Designing a minibinder against HypA

HypA is a metallochaperone that helps deliver nickel to maturing hydrogenases. The target here comes from Chloroflexota, and its sequence may cover just one domain.

Target sequence: MTNQKLSAIVRTLNTKNAKPETIRLAVGELLADAEEVLRDWTDLTSATPLANAKLSVRIIPAEQQCMWCFLVYRPQQGETKCPQCHSVGAKIIHGEELFLEEE

The starting binder, a helical protein of 93 residues: GNENVKELIEELVELVYDRLIVEGMSVEEVLREVHEELIKYGVSPEDIEYIEEFMEELMEKIKERGITDKEEVTDILRFGLRQFFYLQFRLLQ

In silico complex, binder last:
């Protein structure tokens, strides 16, 4: 999924014939860490004009919203219950993003 | 996540809505069918236990709140399972 989304961005940039000096990505914390994104980006762009662009990655922190009391909080591994109402079930509202940041 | 996880989530959502809401089965009865579906997808016995514990609590909450609208129930199930898989199994997509 993350590699597919990255590939789509590369294709979009190549279709537009964009040749920026710096490419800025915002990446959701739940999708990948910055090192993984840099590695995947290098692999995807190494044989393209984009190989010469510097990649800058910003990580978007994960957030979720309890579906029952609507508290917004950061997810913690292994925790399934809302810290406020103790019910299970939350909607991820941040941390799944992958997009180019505008200059 | 990956395509198999997305497919499993949608299968579980459809199963649970149909059995829990349309047919009016008990949470326990629905969990027995969830168990079979998880086996069909090759989920390990340990992971099955974690998924079923989560789904039991989620289904009980849906019934406690009296939610029966199809879109509402399926959204709760889908968002809940996506959230659970991210936190428990670290989805990579």
């Amino acid at each position: 999924m993350t590699n597919q989304k990255l590939s789509a961005i590369v294709r979009t940039l190549n279709t537009k014939n964009a040749k920026p000096e710096t490419i800025r990505l915002a990446v959701g914390e739940l999708l990948a860490d910055a090192e993984e994104v840099l590695r995947d980006w290098t692999d995807l762009t190494s044989a393209t004009p984009l190989a010469n662009a510097k990649l800058s990655v910003r990580i978007i922190p994960a957030e979720q919203q309890c579906m029952w009391c609507f508290l917004v909080y950061r997810p913690q591994q292994g925790e399934t219950k809302c810290p406020q109402c103790h019910s299970v079930g939350a909607k991820i509202i941040h941390g799944e993003e992958l997009f180019l940041e505008e200059e | 996540g990956n395509e198999n996880v997305k497919e499993l989530i949608e299968e579980l959502v459809e199963l649970v809505y149909d059995r829990l809401i349309v047919e009016g089965m008990s949470v326990e009865e629905v969990l027995r069918e969830v168990h079979e579906e998880l086996i069909k997808y090759g989920v390990s016995p340990e992971d099955i236990e974690y998924i079923e514990e989560f789904m039991e609590e989620l289904m009980e909450k849906i019934k406690e709140r009296g939610i029966t609208d199809k879109e509402e129930v399926t959204d709760i199930l889908r968002f809940g399972l996506r959230q659970f898989f991210y936190l428990q199994f670290r989805l990579l997509q």

The site combines strand residues (Gln64, Ala90, Lys91, Ile92) with loops that include Met67, Trp68, Pro75 to Lys81, Ser87 to Gly89, and Glu96. The binder faces it mainly with helices 3 and 4. All structures and binding outcomes here are computed predictions, not measurements.

Substitutions are always in the binder. Each variant is compared with the working design, the best so far, which is initially the starting sequence.

1. Problem: What do I76M and F79T, both in helix 4, do? Solution: Predicted binding is essentially unchanged. Met76 rests on target Met67 and Trp68 as isoleucine did, while Thr79 keeps phenylalanine's contact with target Lys91 and adds Met67. An aromatic ring seems unnecessary at 79. The starting design stays.

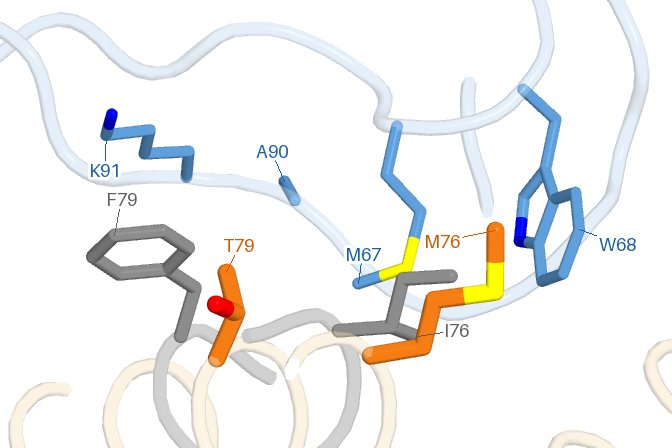
I76M and F79T beside target Met67, Trp68, Ala90 and Lys91, with old side chains gray, new ones orange and target residues blue. Only one of the repeated predictions is pictured each time, with dashes for its possible hydrogen bonds; the discussion ignores those that don't recur across predictions.

2. Problem: How does E57K in helix 3 fare with R82G in helix 4? Solution: Predicted binding is reduced, and the pair is dropped. Lys57 still lies against target Val88, but glycine cannot replace Arg82's salt bridge to target Glu96. That loss is a plausible cause, along with glycine's tendency to loosen helices, though the charge reversal at 57 may contribute.

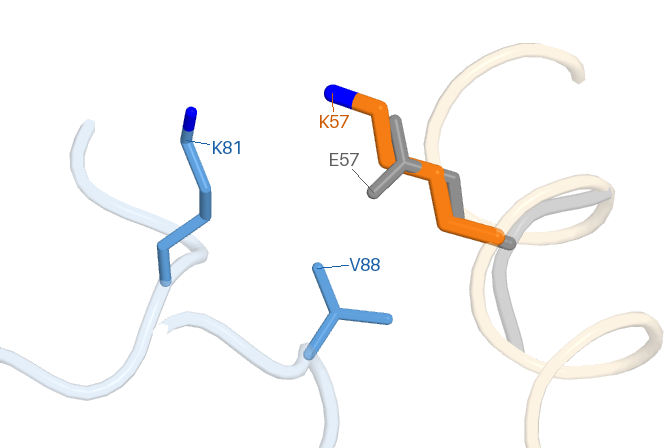
E57K near target Lys81 and Val88.

3. Problem: What follows from F54W in helix 3 and R90N in the binder's tail? Solution: The prediction shows no real change in binding. Tryptophan covers target Thr80 and Val88 as phenylalanine did, suggesting room for a larger ring. Neither residue at 90 holds a steady target contact. Neither substitution is kept.

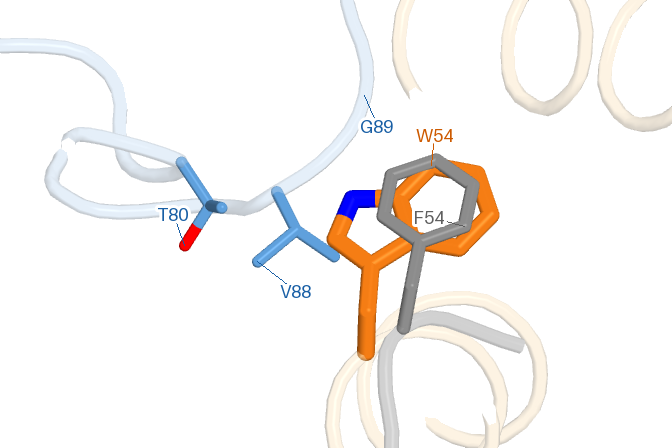
F54W beside target Thr80, Val88 and Gly89.

4. Problem: What happens with E57I in helix 3 and Q83L in helix 4? Solution: Predicted binding is sharply reduced, and the variant is set aside without a reliable bound arrangement. Glu57 had touched target Val88, while Gln83 hydrogen-bonded to target Gln64 and lay against Ala90 and Ile92. Leucine cannot form that bond, but with no trustworthy structure the cause stays open.

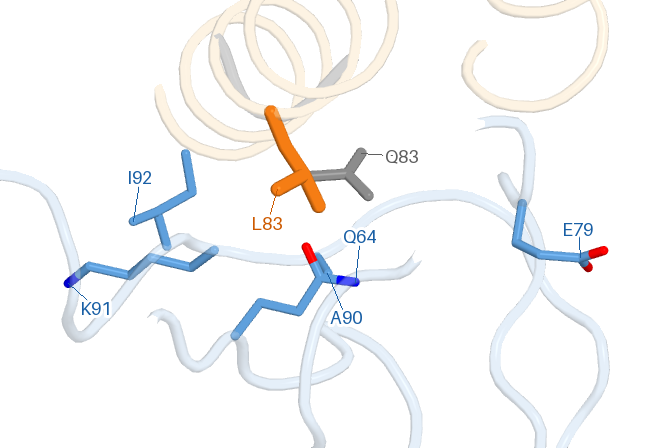
Q83L laid onto the earlier design's pose, with target Gln64, Glu79, Ala90, Lys91 and Ile92.

5. Problem: What about L58E in helix 3 with Q93V at the C-terminus? Solution: Again predicted binding is greatly reduced, and the binder cannot be placed with confidence. Leu58 had leaned on target Val88, whereas Gln93 only grazed the target. A charge at a hydrophobic position is the likelier culprit, perhaps disturbing the binder's own fold too. Both are discarded.

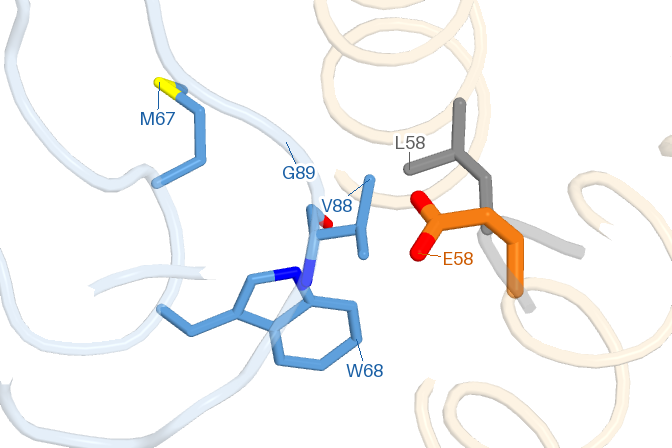
L58E with target Met67, Trp68, Val88 and Gly89.

6. Problem: What is the effect of R65I in helix 3 plus R82Y in helix 4? Solution: Binding is predicted to be about the same, so the working design stands. Ile65 takes over arginine's contact with target Trp68. Tyr82 trades the salt bridge for a hydrogen bond to target Glu96 and also touches Ile92, while binder Tyr86 loses its own bond to Glu96. A neutral donor can apparently serve at 82.

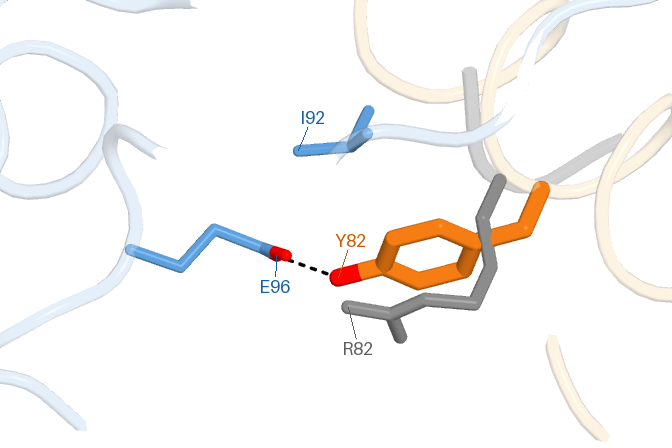
R82Y beside target Ile92 and Glu96.

7. Problem: How do F54M in helix 3 and Q83R in helix 4 perform? Solution: The model predicts reduced binding, and the pair is left behind. Met54 keeps target Val88 but loses Thr80, as does binder Phe84. Arg83 retains glutamine's contacts and adds a hydrogen bond to the backbone of target Glu79. Poorer coverage of Thr80 may outweigh that bond, or the longer arginine may fit awkwardly.

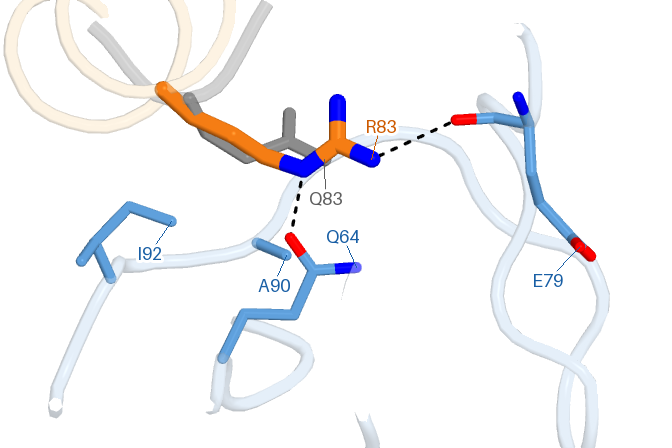
Q83R among target Gln64, Glu79, Ala90 and Ile92.

8. Problem: What comes of two arginines, E57R in helix 3 and Q93R at the C-terminus? Solution: They leave predicted binding unchanged and are not adopted. Arg57 still touches target Val88 but brings a like charge near Lys81. Arg93 replaces a glancing contact with a salt bridge to target Glu36. The effects may cancel, or both may be minor.

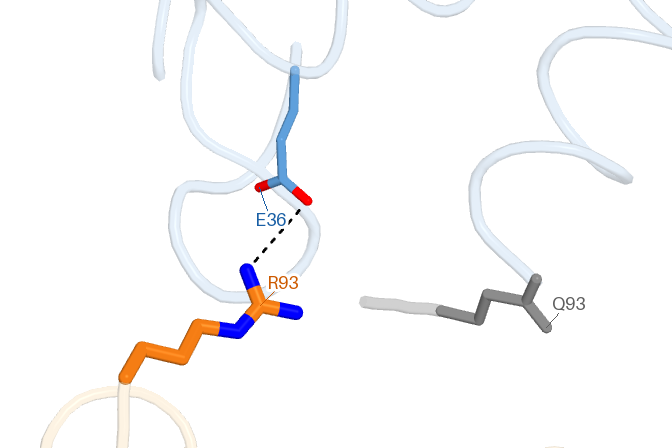
Q93R and target Glu36, with the old binder laid onto the new pose.

9. Problem: What do G1A at the N-terminus and F54Y in helix 3 change? Solution: Predicted binding holds level, and the working design stays. Position 1 has no lasting target contact either way. Tyr54 sits on target Thr80 and Val88, as phenylalanine and tryptophan do, so the shared aromatic face probably matters more than the hydroxyl.

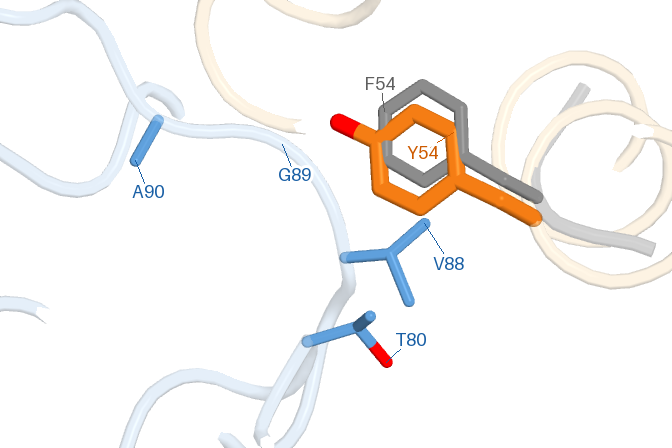
F54Y beside target Thr80, Val88, Gly89 and Ala90.

10. Problem: How does E57A in helix 3 combine with Y86H in helix 4? Solution: Predicted binding is unchanged, so neither carries forward. Even alanine reaches target Val88, though binder Leu58 loses touch with it. His86, another ring able to donate a hydrogen bond, reproduces tyrosine's bond to target Glu96 and its contacts with Leu30 and Ile92.

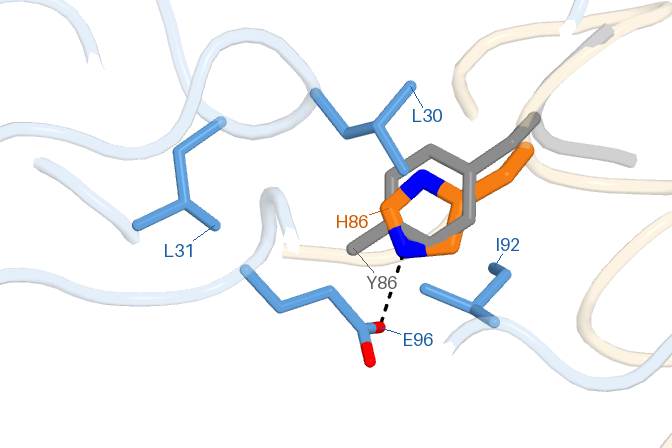
Y86H with target Leu30, Leu31, Ile92 and Glu96.

11. Problem: What results from F79N and L87V, both in helix 4? Solution: Predicted binding is improved, and this becomes the working design. Asn79 keeps the contact with target Lys91, and a polar amide may suit that charged neighbor. Val87 only brushes target Gln64 and Pro75, where leucine pressed on Pro75. Less bulk might let the helix settle, but the contacts do not explain the gain or show which substitution supplies it.

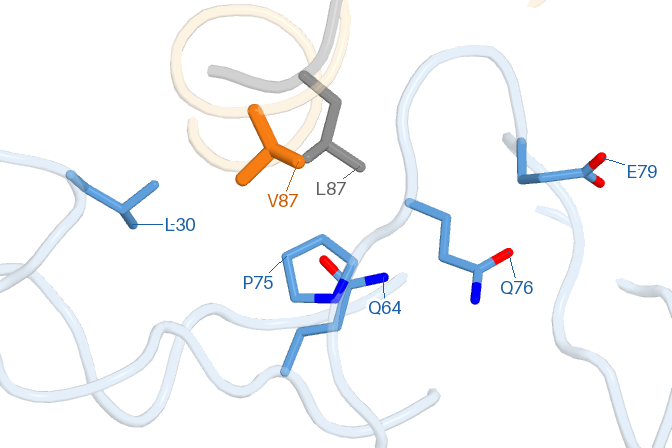
L87V near target Leu30, Gln64, Pro75, Gln76 and Glu79.

12. Problem: What do Q83Y in helix 4 and R90K in the tail bring? Solution: Predicted binding is reduced, and both are dropped. Tyr83 gives up the hydrogen bond to target Gln64 and the contact with Ile92, bonding instead to the Glu79 backbone, as arginine did. Lys90 gains a bond to the backbone of target Leu30. A long side chain at 83 may be hard to accommodate, though its effect is not isolated.

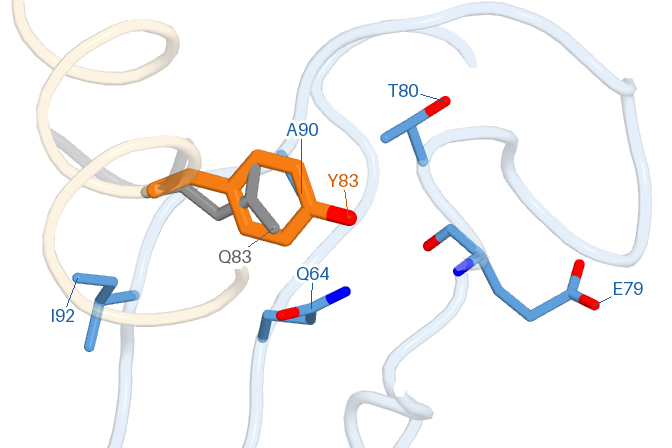
Q83Y among target Gln64, Glu79, Thr80, Ala90 and Ile92.

13. Problem: What happens with G1I at the N-terminus and Q83F in helix 4? Solution: Predicted binding stays where it was, as does the working design. Position 1 just skims target Met1 in both. Phe83 loses glutamine's hydrogen bond and its Ile92 contact but lies against target Gln64, Thr80, Gly89 and Ala90. Packing can apparently replace the bond, so its loss alone is a poor explanation for the leucine and tyrosine variants.

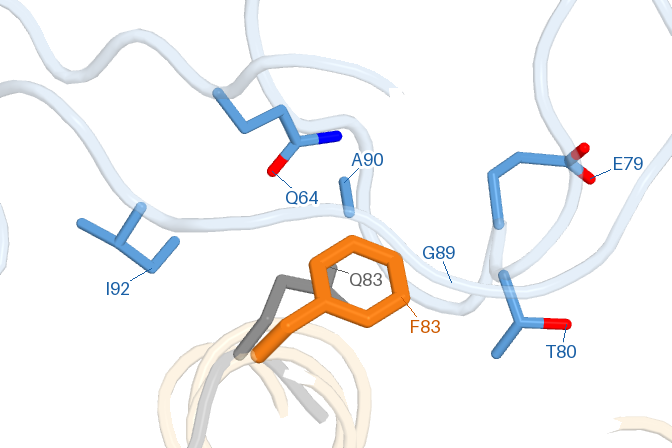
Q83F among target Gln64, Glu79, Thr80, Gly89, Ala90 and Ile92.

14. Problem: How do N79H and Q83N fare together in helix 4? Solution: Binding is unchanged in the prediction, and the pair is not retained. His79 meets target Lys91 as asparagine does. Asn83 preserves the hydrogen bond to target Gln64 and the Ile92 contact, and bonds to the Ala90 backbone. The shorter amide seems an adequate stand-in.

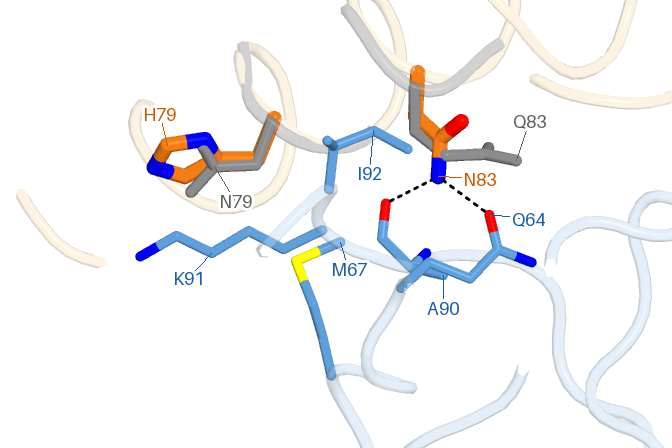
N79H and Q83N with target Gln64, Met67, Ala90, Lys91 and Ile92.

15. Problem: What follows R65N in helix 3 and F84Y in helix 4? Solution: With predicted binding about equal, the working design remains. Asn65 still touches target Trp68, so that contact seems not to need a positive charge. Tyr84 keeps phenylalanine's place on target Thr80. A salt bridge that the working design makes between binder Glu57 and target Lys81 disappears at no evident cost.

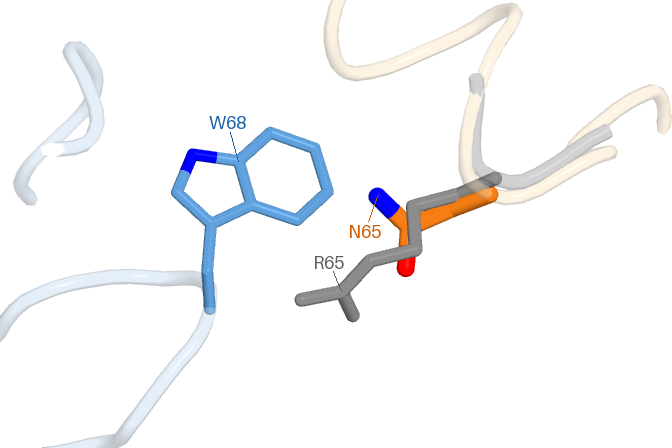
R65N beside target Trp68.

16. Problem: What do G80I and Y86M, both in helix 4, do? Solution: The pair improves predicted binding and joins the working design. Gly80 hardly reached the target, whereas Ile80 nestles against target Met67, Trp68 and Gly89. Tyr86 by now touched only target Ile92, and the flexible Met86 reaches Leu30 as well. Both plausibly bury more hydrophobic surface, so the credit cannot be divided.

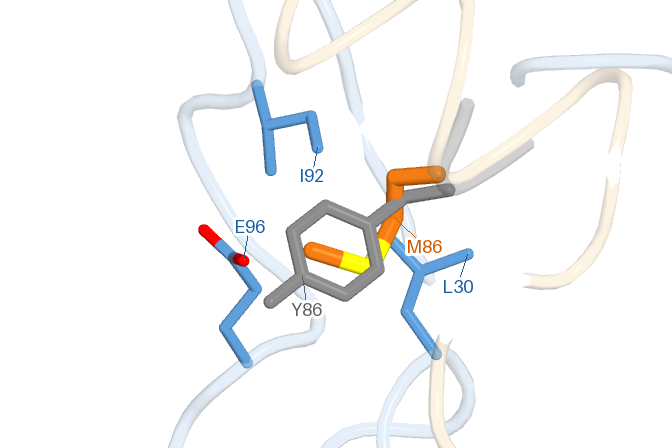
Y86M with target Leu30, Ile92 and Glu96.

17. Problem: What is the effect of V22A in helix 1 and V34I in helix 2? Solution: Predicted binding is unchanged, and neither is kept. These positions make no steady target contact before or after, and the binder's fold presumably absorbs the modest size changes.

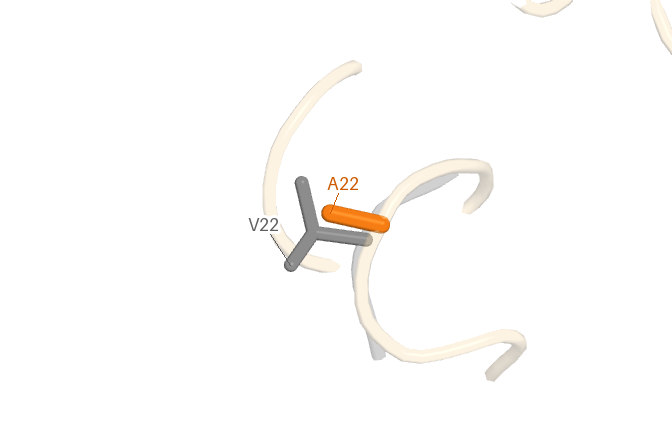
V22A, with no target residue close enough to draw.

18. Problem: What comes of L58S in helix 3 with Q83R in helix 4? Solution: A large reduction in binding is predicted, and the variant is discarded. Arg83 keeps the bond to target Gln64 and again reaches the Glu79 backbone, but loses Ala90 and Lys91. Binder Ile80 also loses target Met67, and Phe84 loses Thr80. Leu58 only grazed the target here, so any harm from serine may arise within the binder's own packing. Either substitution could be responsible.

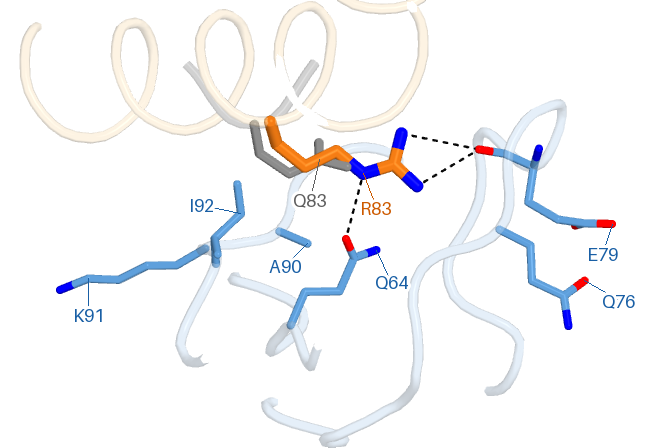
Q83R among target Gln64, Gln76, Glu79, Ala90, Lys91 and Ile92.

19. Problem: What about E11D in helix 1 and E28D in helix 2? Solution: No change in binding is predicted, and the working design stands. Both substitutions shorten an acidic side chain while keeping its charge, and neither position steadily touches the target.

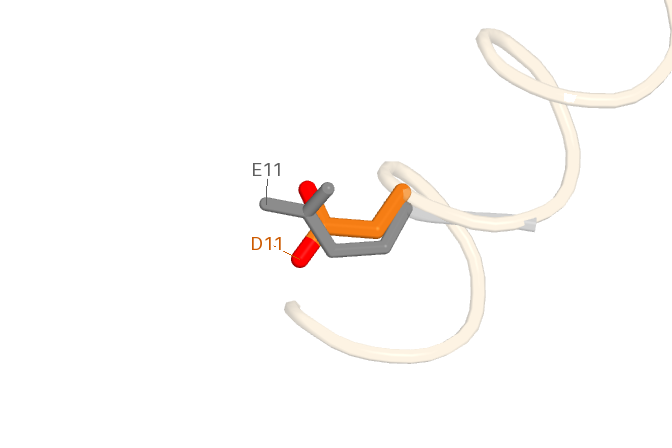
E11D, with no target residue close enough to draw.

The best design overall is variant 16, carrying F79N, G80I, Y86M and L87V. Its interface is modelled with confidence, and its predicted binding is far better than the starting design's.

Final sequence: GNENVKELIEELVELVYDRLIVEGMSVEEVLREVHEELIKYGVSPEDIEYIEEFMEELMEKIKERGITDKEEVTDILRNILRQFFMVQFRLLQ

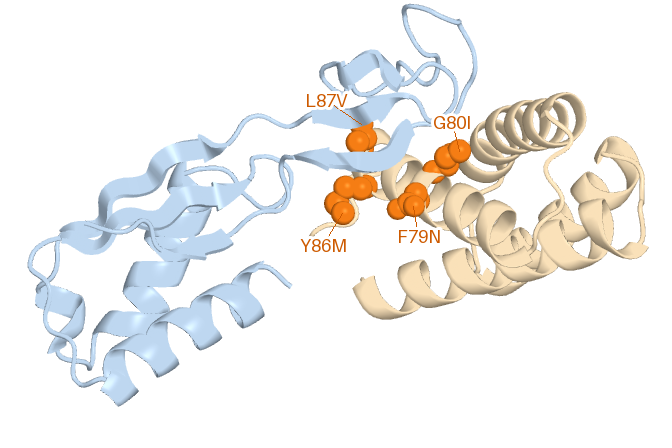
The final complex, with the target pale blue, the binder pale orange and the side chains that differ from the start as orange spheres.

What does this HypA want from a binder? The predictions favor hydrophobic coverage from helix 4, with Ile80 against target Met67 and Trp68, and Met86 against target Leu30 and Ile92. They also favor the combination of polar Asn79 by target Lys91 and compact Val87 by target Pro75. Both gains come as pairs, so individual contributions remain uncertain.

Around these, the favored interface has aromatic rings at 54 and 84 over target Thr80, and a partner for target Glu96 at 82, either arginine or tyrosine. At 83, glutamine or asparagine bonds to target Gln64, and phenylalanine is tolerated. Binder Lys61, Arg65, Ile67 and Ile76 surround target Trp68, while binder Gln88 hydrogen-bonds to the backbone of the target's Gln76 to Glu79 loop. Position 65 accepts varied side chains.

The predictions argue against charged or polar replacements for Leu58, glycine at 82, and leucine, arginine or tyrosine at 83. Methionine at 54 and lysine or isoleucine at 57 also deserve caution, although each of these warnings comes from paired substitutions. An extra hydrogen bond or salt bridge does not guarantee better predicted binding, and the conservative changes tried away from the interface make no apparent difference.